Interviewer: The target is a helix-turn-helix protein from Bacillota: MQTEFPERYITLGLKIAYYRKKAGMTQEVLAERIGKSVNFVGQVEGTGTVRGVSLETLFKIAQVLKIPPSKLLEDD

The starting antibody Fv, numbered sequentially along each chain, is: VH: QVQLQESGPGLVKPSQTLSLTCSFSGFSIGGPVAIVGWIRQPSGKGLEWLAYINLEDKTYYNPSLKSRLTISKDTSKNQVSLKITSVTAADTAVYFCARLLVRFFLYWGQGTLVTVSS VL: DIQMTQSTSSLSASVGDRVTITCRASQRINNKLAWYQQKPGKAVKLLIYYAKYLKSGVPSRFSGSGSGTDYTLTISSLQQEDFATYFCQQGYSSSWTFGQGTKLEIK

Modelled complex:
Amino acid sequence: MQTEFPERYITLGLKIAYYRKKAGMTQEVLAERIGKSVNFVGQVEGTGTVRGVSLETLFKIAQVLKIPPSKLLEDD
Amino acid sequence: QVQLQESGPGLVKPSQTLSLTCSFSGFSIGGPVAIVGWIRQPSGKGLEWLAYINLEDKTYYNPSLKSRLTISKDTSKNQVSLKITSVTAADTAVYFCARLLVRFFLYWGQGTLVTVSS
Amino acid sequence: DIQMTQSTSSLSASVGDRVTITCRASQRINNKLAWYQQKPGKAVKLLIYYAKYLKSGVPSRFSGSGSGTDYTLTISSLQQEDFATYFCQQGYSSSWTFGQGTKLEIK
Repeated sequence: MQTEFPERYITLGLKIAYYRKKAGMTQEVLAERIGKSVNFVGQVEGTGTVRGVSLETLFKIAQVLKIPPSKLLEDD
Repeated sequence: QVQLQESGPGLVKPSQTLSLTCSFSGFSIGGPVAIVGWIRQPSGKGLEWLAYINLEDKTYYNPSLKSRLTISKDTSKNQVSLKITSVTAADTAVYFCARLLVRFFLYWGQGTLVTVSS
Repeated sequence: DIQMTQSTSSLSASVGDRVTITCRASQRINNKLAWYQQKPGKAVKLLIYYAKYLKSGVPSRFSGSGSGTDYTLTISSLQQEDFATYFCQQGYSSSWTFGQGTKLEIK
């Protein structure tokens, strides 16, 4: 993926993994609940690639994880 | 602005335990991306990764030093600590703490010199 | 352990030169490679991560490339402030290792 913000997408993936694990949820279950493949979730959370996420998908992830979307985007 | 600052004893005698502390500003070690690690550099030499601690308090150590290393964190003080037991002159180095981006060292402290000498 | 070899320990160049620093891993590391800049009295600075991504705030004259075992850091037009020691680091294995460093000296 070509982006001016690769650190932001990597950080987003790390936060998704963090909150998913905190919710006791596997990548497979998260993928099913957001209507995506396990491969997509793996790429978004993955440490070896930069994968983009649409706002619609971001909102679905936050909804499924029961967190406000701001938790996924906030600066630390 | 993310900042890290190492604190250490300066001088340690052989066979003693070396204790280091990393303090932070601009982020909390209790947060979802707060992975912190330690690297050292003997004078005029290369960099050697020592340890890191992840979000779930799981610890990872350089296998060559694992038996002598302990990394821990104190979220209430916003600090990470490293202990190295049974030090020798080979442990003389500048010690850095750093915040990780996954497997890479994103923000580094300035380093603190520790000398092991009689 | 994966050994990271920077075959050049010291490199002399002039301001304005194009400079290439190389790093070789003893086995394939799947682009899990970073480049760092170290200046005396300064904090170490991440330049490049995942072989090719430029860290925010690093000048665009720095770039990274390579794959498999062979990686390069390029400075397209050397500036006075680029006088430093450069290290590569693999983040692939369970034991992260650094290259020995390449000292870039102004001629």

Designer: All structures and binding effects here are computed predictions, not measurements.

Interviewer: How does a candidate with heavy G30L, heavy P32M and light Y50Q fare?

Designer: The calculation strongly disfavors it, finding no reliable binding pose. In the starting design, heavy Pro32 rests on target Lys15 and Tyr18, and heavy Gly30 grazes that tyrosine. Light Tyr50 covers target Ile10, Thr47 and Gly48 and hydrogen-bonds to the Thr47 backbone. Glutamine may replace that broad ring poorly, but any of the substitutions could be responsible.

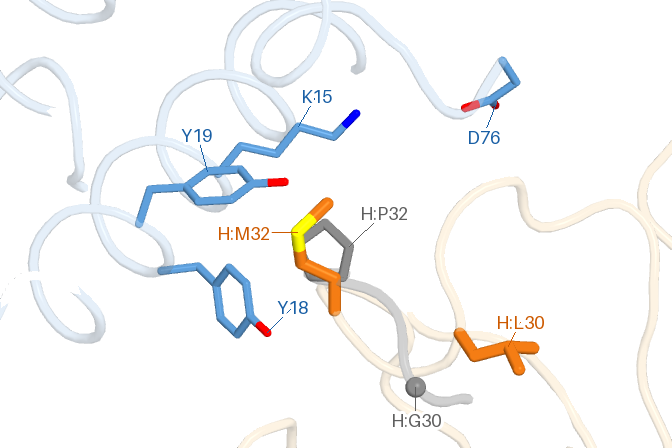
Heavy P32M and G30L near target Lys15, Tyr18 and Asp76, with old side chains gray, new ones orange and target residues blue. Throughout, dashed lines are the polar contacts of just the one model drawn; some don't hold up in repeat predictions, and the text doesn't count them.

Interviewer: What about heavy E56L, heavy L106D and light Y53R?

Designer: They are strongly disfavored, with no dependable pose. Heavy Glu56 only brushes target Lys21, whereas heavy Leu106 lies against target Glu7, which aspartate might repel. Light Arg53 also brings charge where tyrosine covers the target's nonpolar Pro6 and Val50.

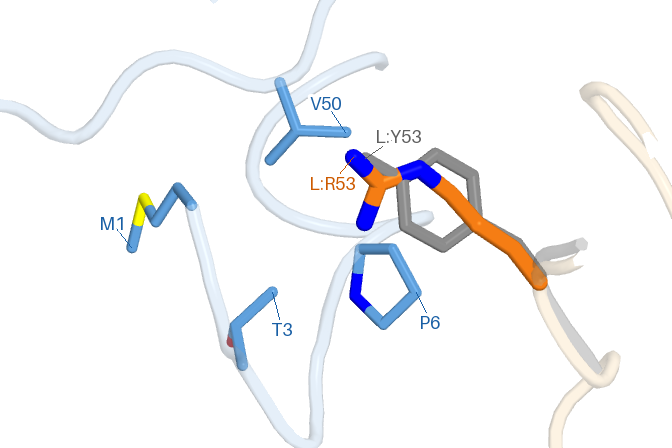
Light Y53R, overlaid on the earlier pose, near target Pro6 and Val50.

Interviewer: And heavy P32S with heavy L55F?

Designer: The calculation is indifferent, so neither is kept. Heavy Ser32 stays against target Tyr18 and hydrogen-bonds to Lys15 and, through its backbone, Asp76. Heavy Phe55 meets target Tyr18, which leucine hardly reaches. These added contacts do not explain the tie.

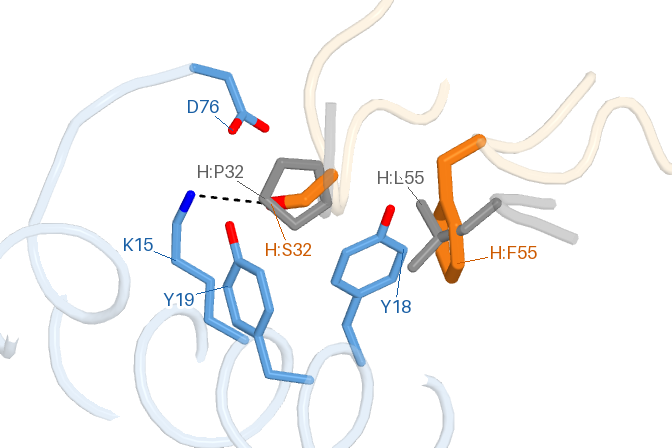
Heavy P32S and L55F beside target Lys15, Tyr18 and Asp76.

Interviewer: What happens with heavy P32V, heavy V102P and light S95P?

Designer: This candidate is neither favored nor disfavored, so the start stands. Heavy Val32 retains contact with target Lys15 and Tyr18, and heavy Pro102 with target Leu14 and Thr47. Compact nonpolar residues seem to fill the same roles here. Light position 95 has no lasting target contact either way.

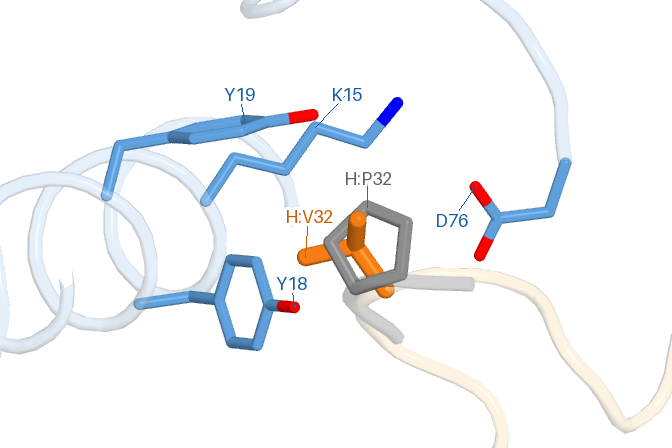
Heavy P32V beside target Lys15 and Tyr18.

Interviewer: How about heavy F27Q and P32Q?

Designer: They are heavily disfavored, and no convincing complex emerges. Heavy Phe27 only skims target Asp76, though it may support its own loop. Flexible, polar glutamine may also fit against target Lys15 and Tyr18 less well than heavy Pro32 does.

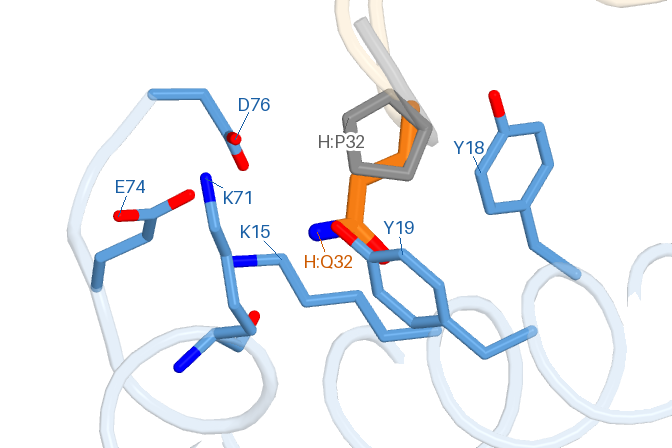
Heavy P32Q, overlaid on the earlier pose, near target Lys15 and Tyr18.

Interviewer: And heavy P32D with heavy L101W?

Designer: The pair is strongly disfavored, leaving the pose uncertain. Heavy Leu101 sits against target Ile10, where tryptophan may be too bulky. Aspartate also replaces the proline ring that rests on target Tyr18, so the blame cannot be assigned.

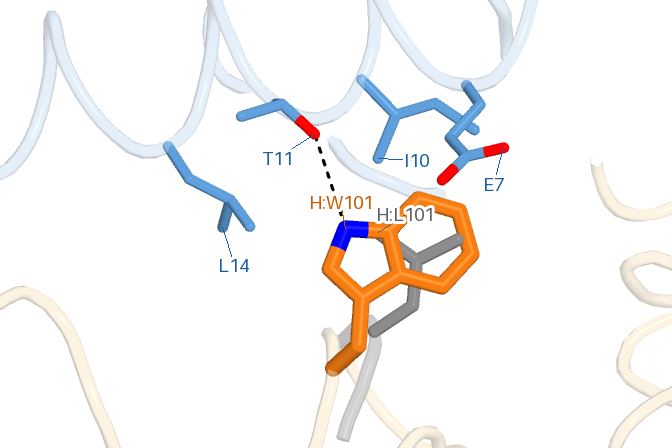
Heavy L101W near target Glu7, Ile10 and Leu14.

Interviewer: What do heavy L101Y and R103L do?

Designer: The calculation disfavors them by a wide margin and cannot place the antibody reliably. Tyrosine may crowd target Ile10, and a leucine side chain cannot supply the hydrogen bond from heavy Arg103 to target Thr47.

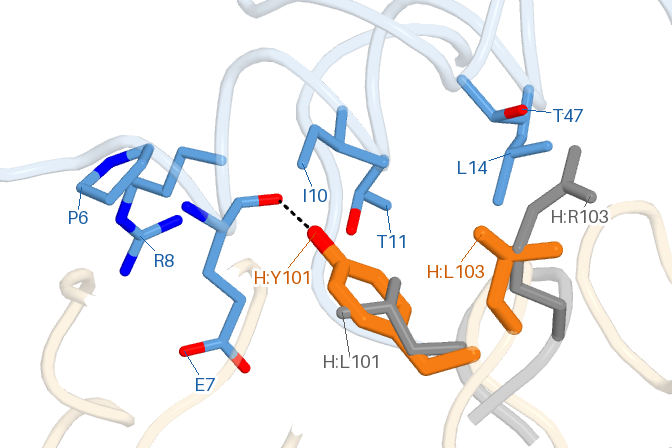
Heavy L101Y and R103L near target Ile10 and Thr47.

Interviewer: Suppose heavy P32V comes with heavy L101I and L106R?

Designer: That is sharply disfavored, with no trustworthy pose. Heavy Val32 is tolerated in an earlier candidate, so suspicion falls on the others. Isoleucine branches closer to the backbone, perhaps spoiling the fit against target Ile10. Arginine could pair with target Glu7, but that possibility does not rescue the combination.

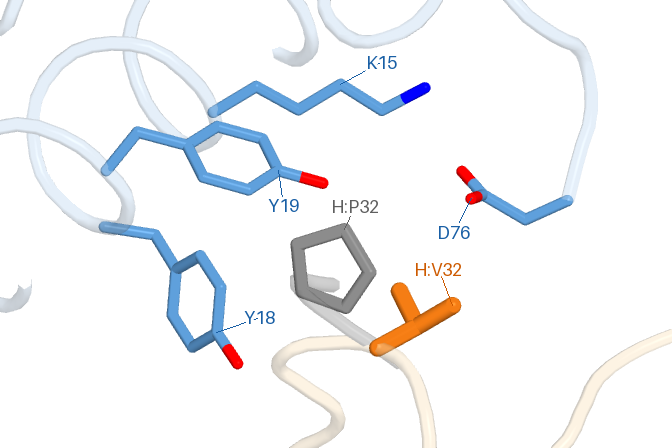
Heavy P32V, overlaid on the earlier pose, near target Lys15 and Tyr18.

Interviewer: What about heavy A34V with heavy L55F?

Designer: The calculation favors this pair, which becomes the best design so far. Heavy Val34 reaches target Asp76, whereas alanine has no stable contact, and heavy Phe55 lays its ring against target Tyr18. Heavy Ser28 gains a backbone hydrogen bond with target Asp76, while heavy Val33 trades that residue for Leu14 and Tyr18. Since heavy L55F also appears in a neutral candidate, the valine may matter, though it is never tested alone.

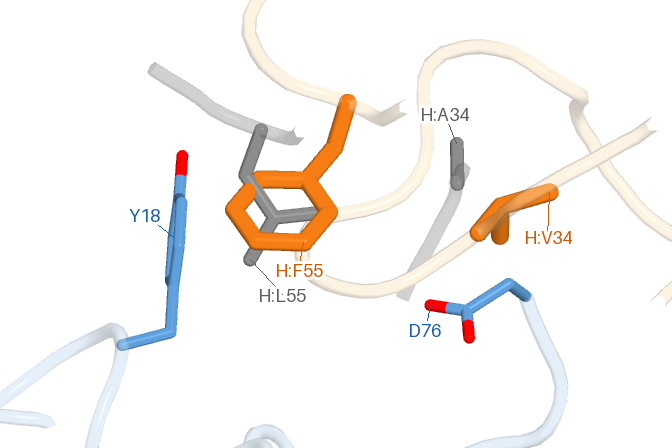
Heavy L55F and A34V with target Tyr18 and Asp76.

Interviewer: From there, how do heavy F27K and S28H fare?

Designer: They come out about even and are dropped. Heavy Lys27 touches target Asp76 as phenylalanine does, without forming a salt bridge. Heavy His28 loses serine's backbone bond to that aspartate, and heavy Arg99 swaps its salt bridge there for a hydrogen bond to the backbone. This end of the interface appears adaptable.

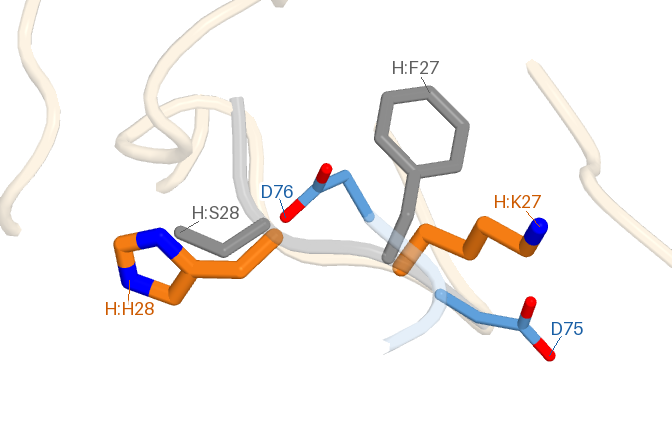
Heavy F27K and S28H beside target Asp75 and Asp76.

Interviewer: And heavy P32H with light Y49W?

Designer: They are strongly disfavored, yielding no credible pose. Heavy Pro32 contacts target Tyr18, while light Tyr49, a framework residue, lies against target Pro6, Glu7 and Ile10 and bonds to the Glu7 backbone. Both replacements are larger, so crowding is plausible.

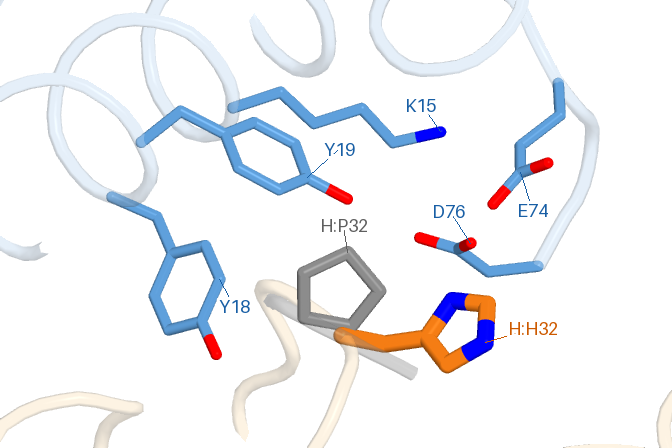
Heavy P32H near target Lys15, Tyr18 and Tyr19.

Interviewer: What of heavy V33K and light S56A?

Designer: The calculation heavily disfavors them and leaves the complex unresolved. Heavy Val33 nestles among target Leu14, Lys15 and Tyr18, where lysine would probably bury a charge beside a like charge. Alanine also removes the light Ser56 hydroxyl that bonds to the target's Glu4 backbone.

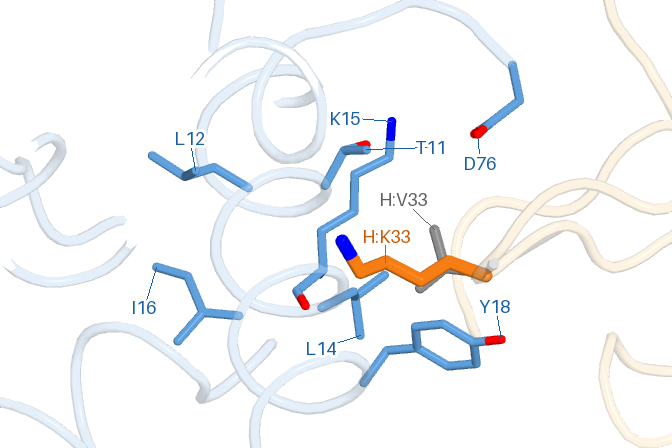
Heavy V33K, overlaid on the earlier pose, among target Leu14, Lys15 and Tyr18.

Interviewer: How does heavy R99L do with light Y53N?

Designer: This candidate is strongly disfavored and lacks a reliable pose. Leucine cannot keep the salt bridge from heavy Arg99 to target Asp76. Asparagine offers less nonpolar surface than light Tyr53, which covers target Pro6, Thr49 and Val50. Either loss could matter.

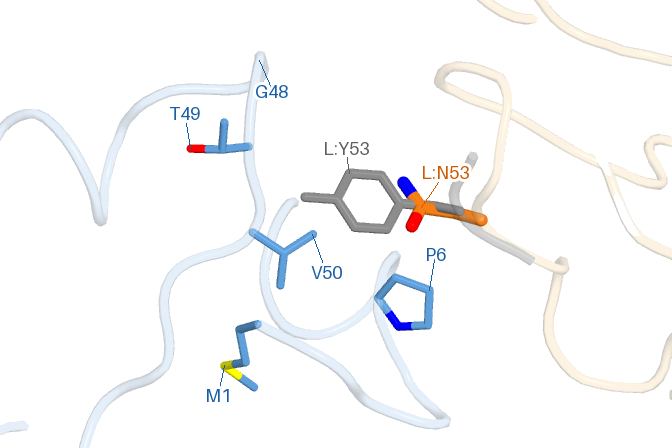
Light Y53N near target Pro6, Thr49 and Val50.

Interviewer: And light Y49S with light Y53I?

Designer: They are favored, giving a new best design so far. Light Ser49 gives up the ring's packing but hydrogen-bonds to target Glu7. Light Ile53 keeps target Pro6 and meets Glu4 in place of Thr49 and Val50. The antibody shifts, so heavy Glu56 forms a salt bridge with target Lys21 and heavy Val102 reaches target Ile10, while some Asp76 contacts go. The gain may come from this overall repositioning.

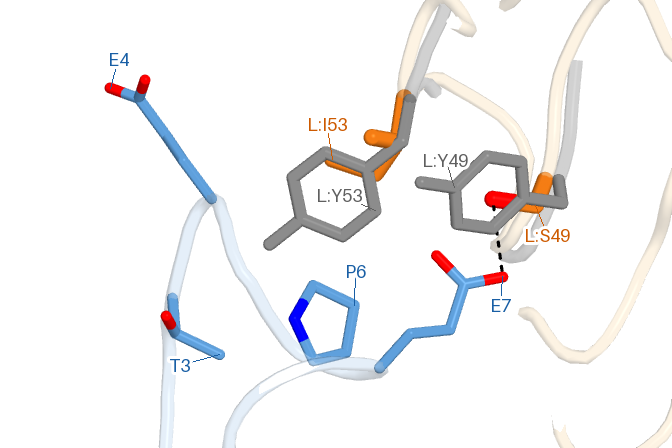
Light Y53I and Y49S near target Glu4, Pro6 and Glu7, with the old binder overlaid on the new pose.

Interviewer: What about heavy F55Y, light S49Y and light W96L?

Designer: The calculation favors the set, and all three carry forward. Restored light Tyr49 hydrogen-bonds to both the side chain and backbone of target Glu7 and rests against it and Ile10. Heavy Tyr55 keeps a ring on target Tyr18, and light position 96 has no consistent target contact before or after. The pose moves again, recovering Asp76 contacts on the target but losing the Lys21 bridge. Light Tyr49 is a plausible contributor, though its effect is not isolated.

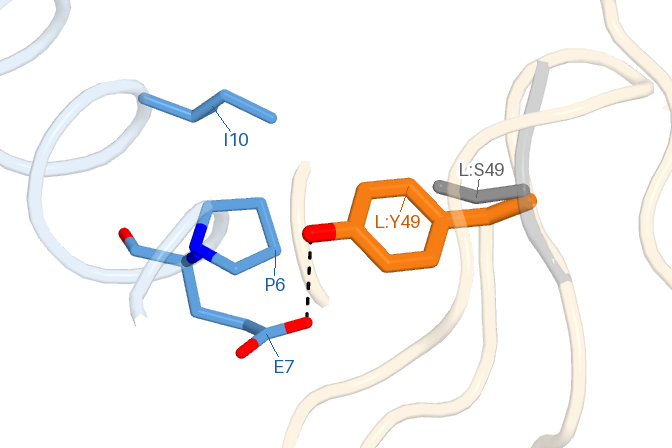
Light S49Y near target Pro6, Glu7 and Ile10, with the old binder overlaid on the new pose.

Interviewer: And heavy G31N with heavy L101V?

Designer: The pair is disfavored and not kept. Heavy Leu101 presses against target Glu7 and Ile10, whereas the shorter valine scarcely reaches Ile10. Heavy Asn31, like glycine, only grazes the target's acidic tail. The lost packing probably outweighs new contacts elsewhere with target Tyr19 and Asp76.

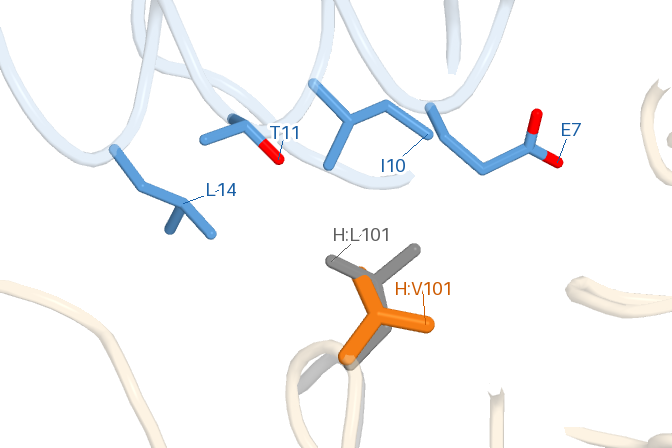
Heavy L101V near target Glu7 and Ile10.

Interviewer: Which design is best overall?

Designer: The one with heavy A34V and L55Y and light Y53I and W96L, which the calculation strongly favors over the start: VH: QVQLQESGPGLVKPSQTLSLTCSFSGFSIGGPVVIVGWIRQPSGKGLEWLAYINYEDKTYYNPSLKSRLTISKDTSKNQVSLKITSVTAADTAVYFCARLLVRFFLYWGQGTLVTVSS VL: DIQMTQSTSSLSASVGDRVTITCRASQRINNKLAWYQQKPGKAVKLLIYYAKILKSGVPSRFSGSGSGTDYTLTISSLQQEDFATYFCQQGYSSSLTFGQGTKLEIK

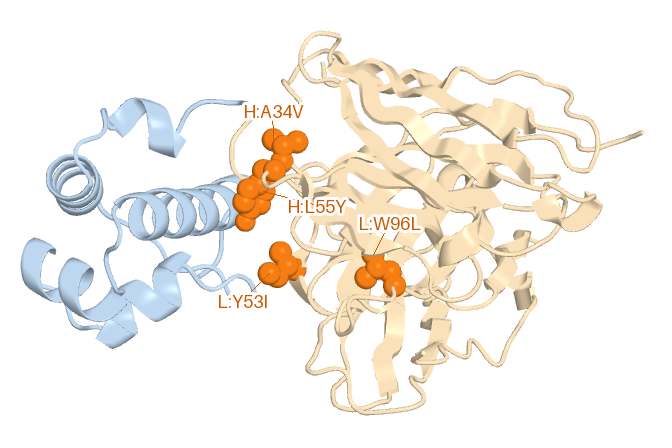
The final complex, with target pale blue, binder pale orange and side chains that differ from the start as orange spheres.

Interviewer: What does this target want from a binder?

Designer: The predictions favor modest-sized nonpolar side chains along its helix: heavy Leu101 on target Ile10, heavy Val33 and Val102 on target Leu14, and heavy Pro32 on target Lys15 and Tyr18. Rings flank them, with heavy Tyr55 on target Tyr18 and light Tyr50 on target Thr47 and Gly48, while nonpolar light Ile53 covers target Pro6.

The favored design also gives the acidic residues partners. Light Tyr49 and Ser56 hydrogen-bond to target Glu7, and target Asp76 is held by the charge of heavy Arg99, the backbone of heavy Ser28 and packing from heavy Phe27 and Val34.

Because the substitutions come in groups, the cautions are inferences. The predictions argue against resizing or reshaping heavy Leu101, putting long or charged residues at heavy 32 and 33, placing charge at heavy 106, and making light 53 strongly polar.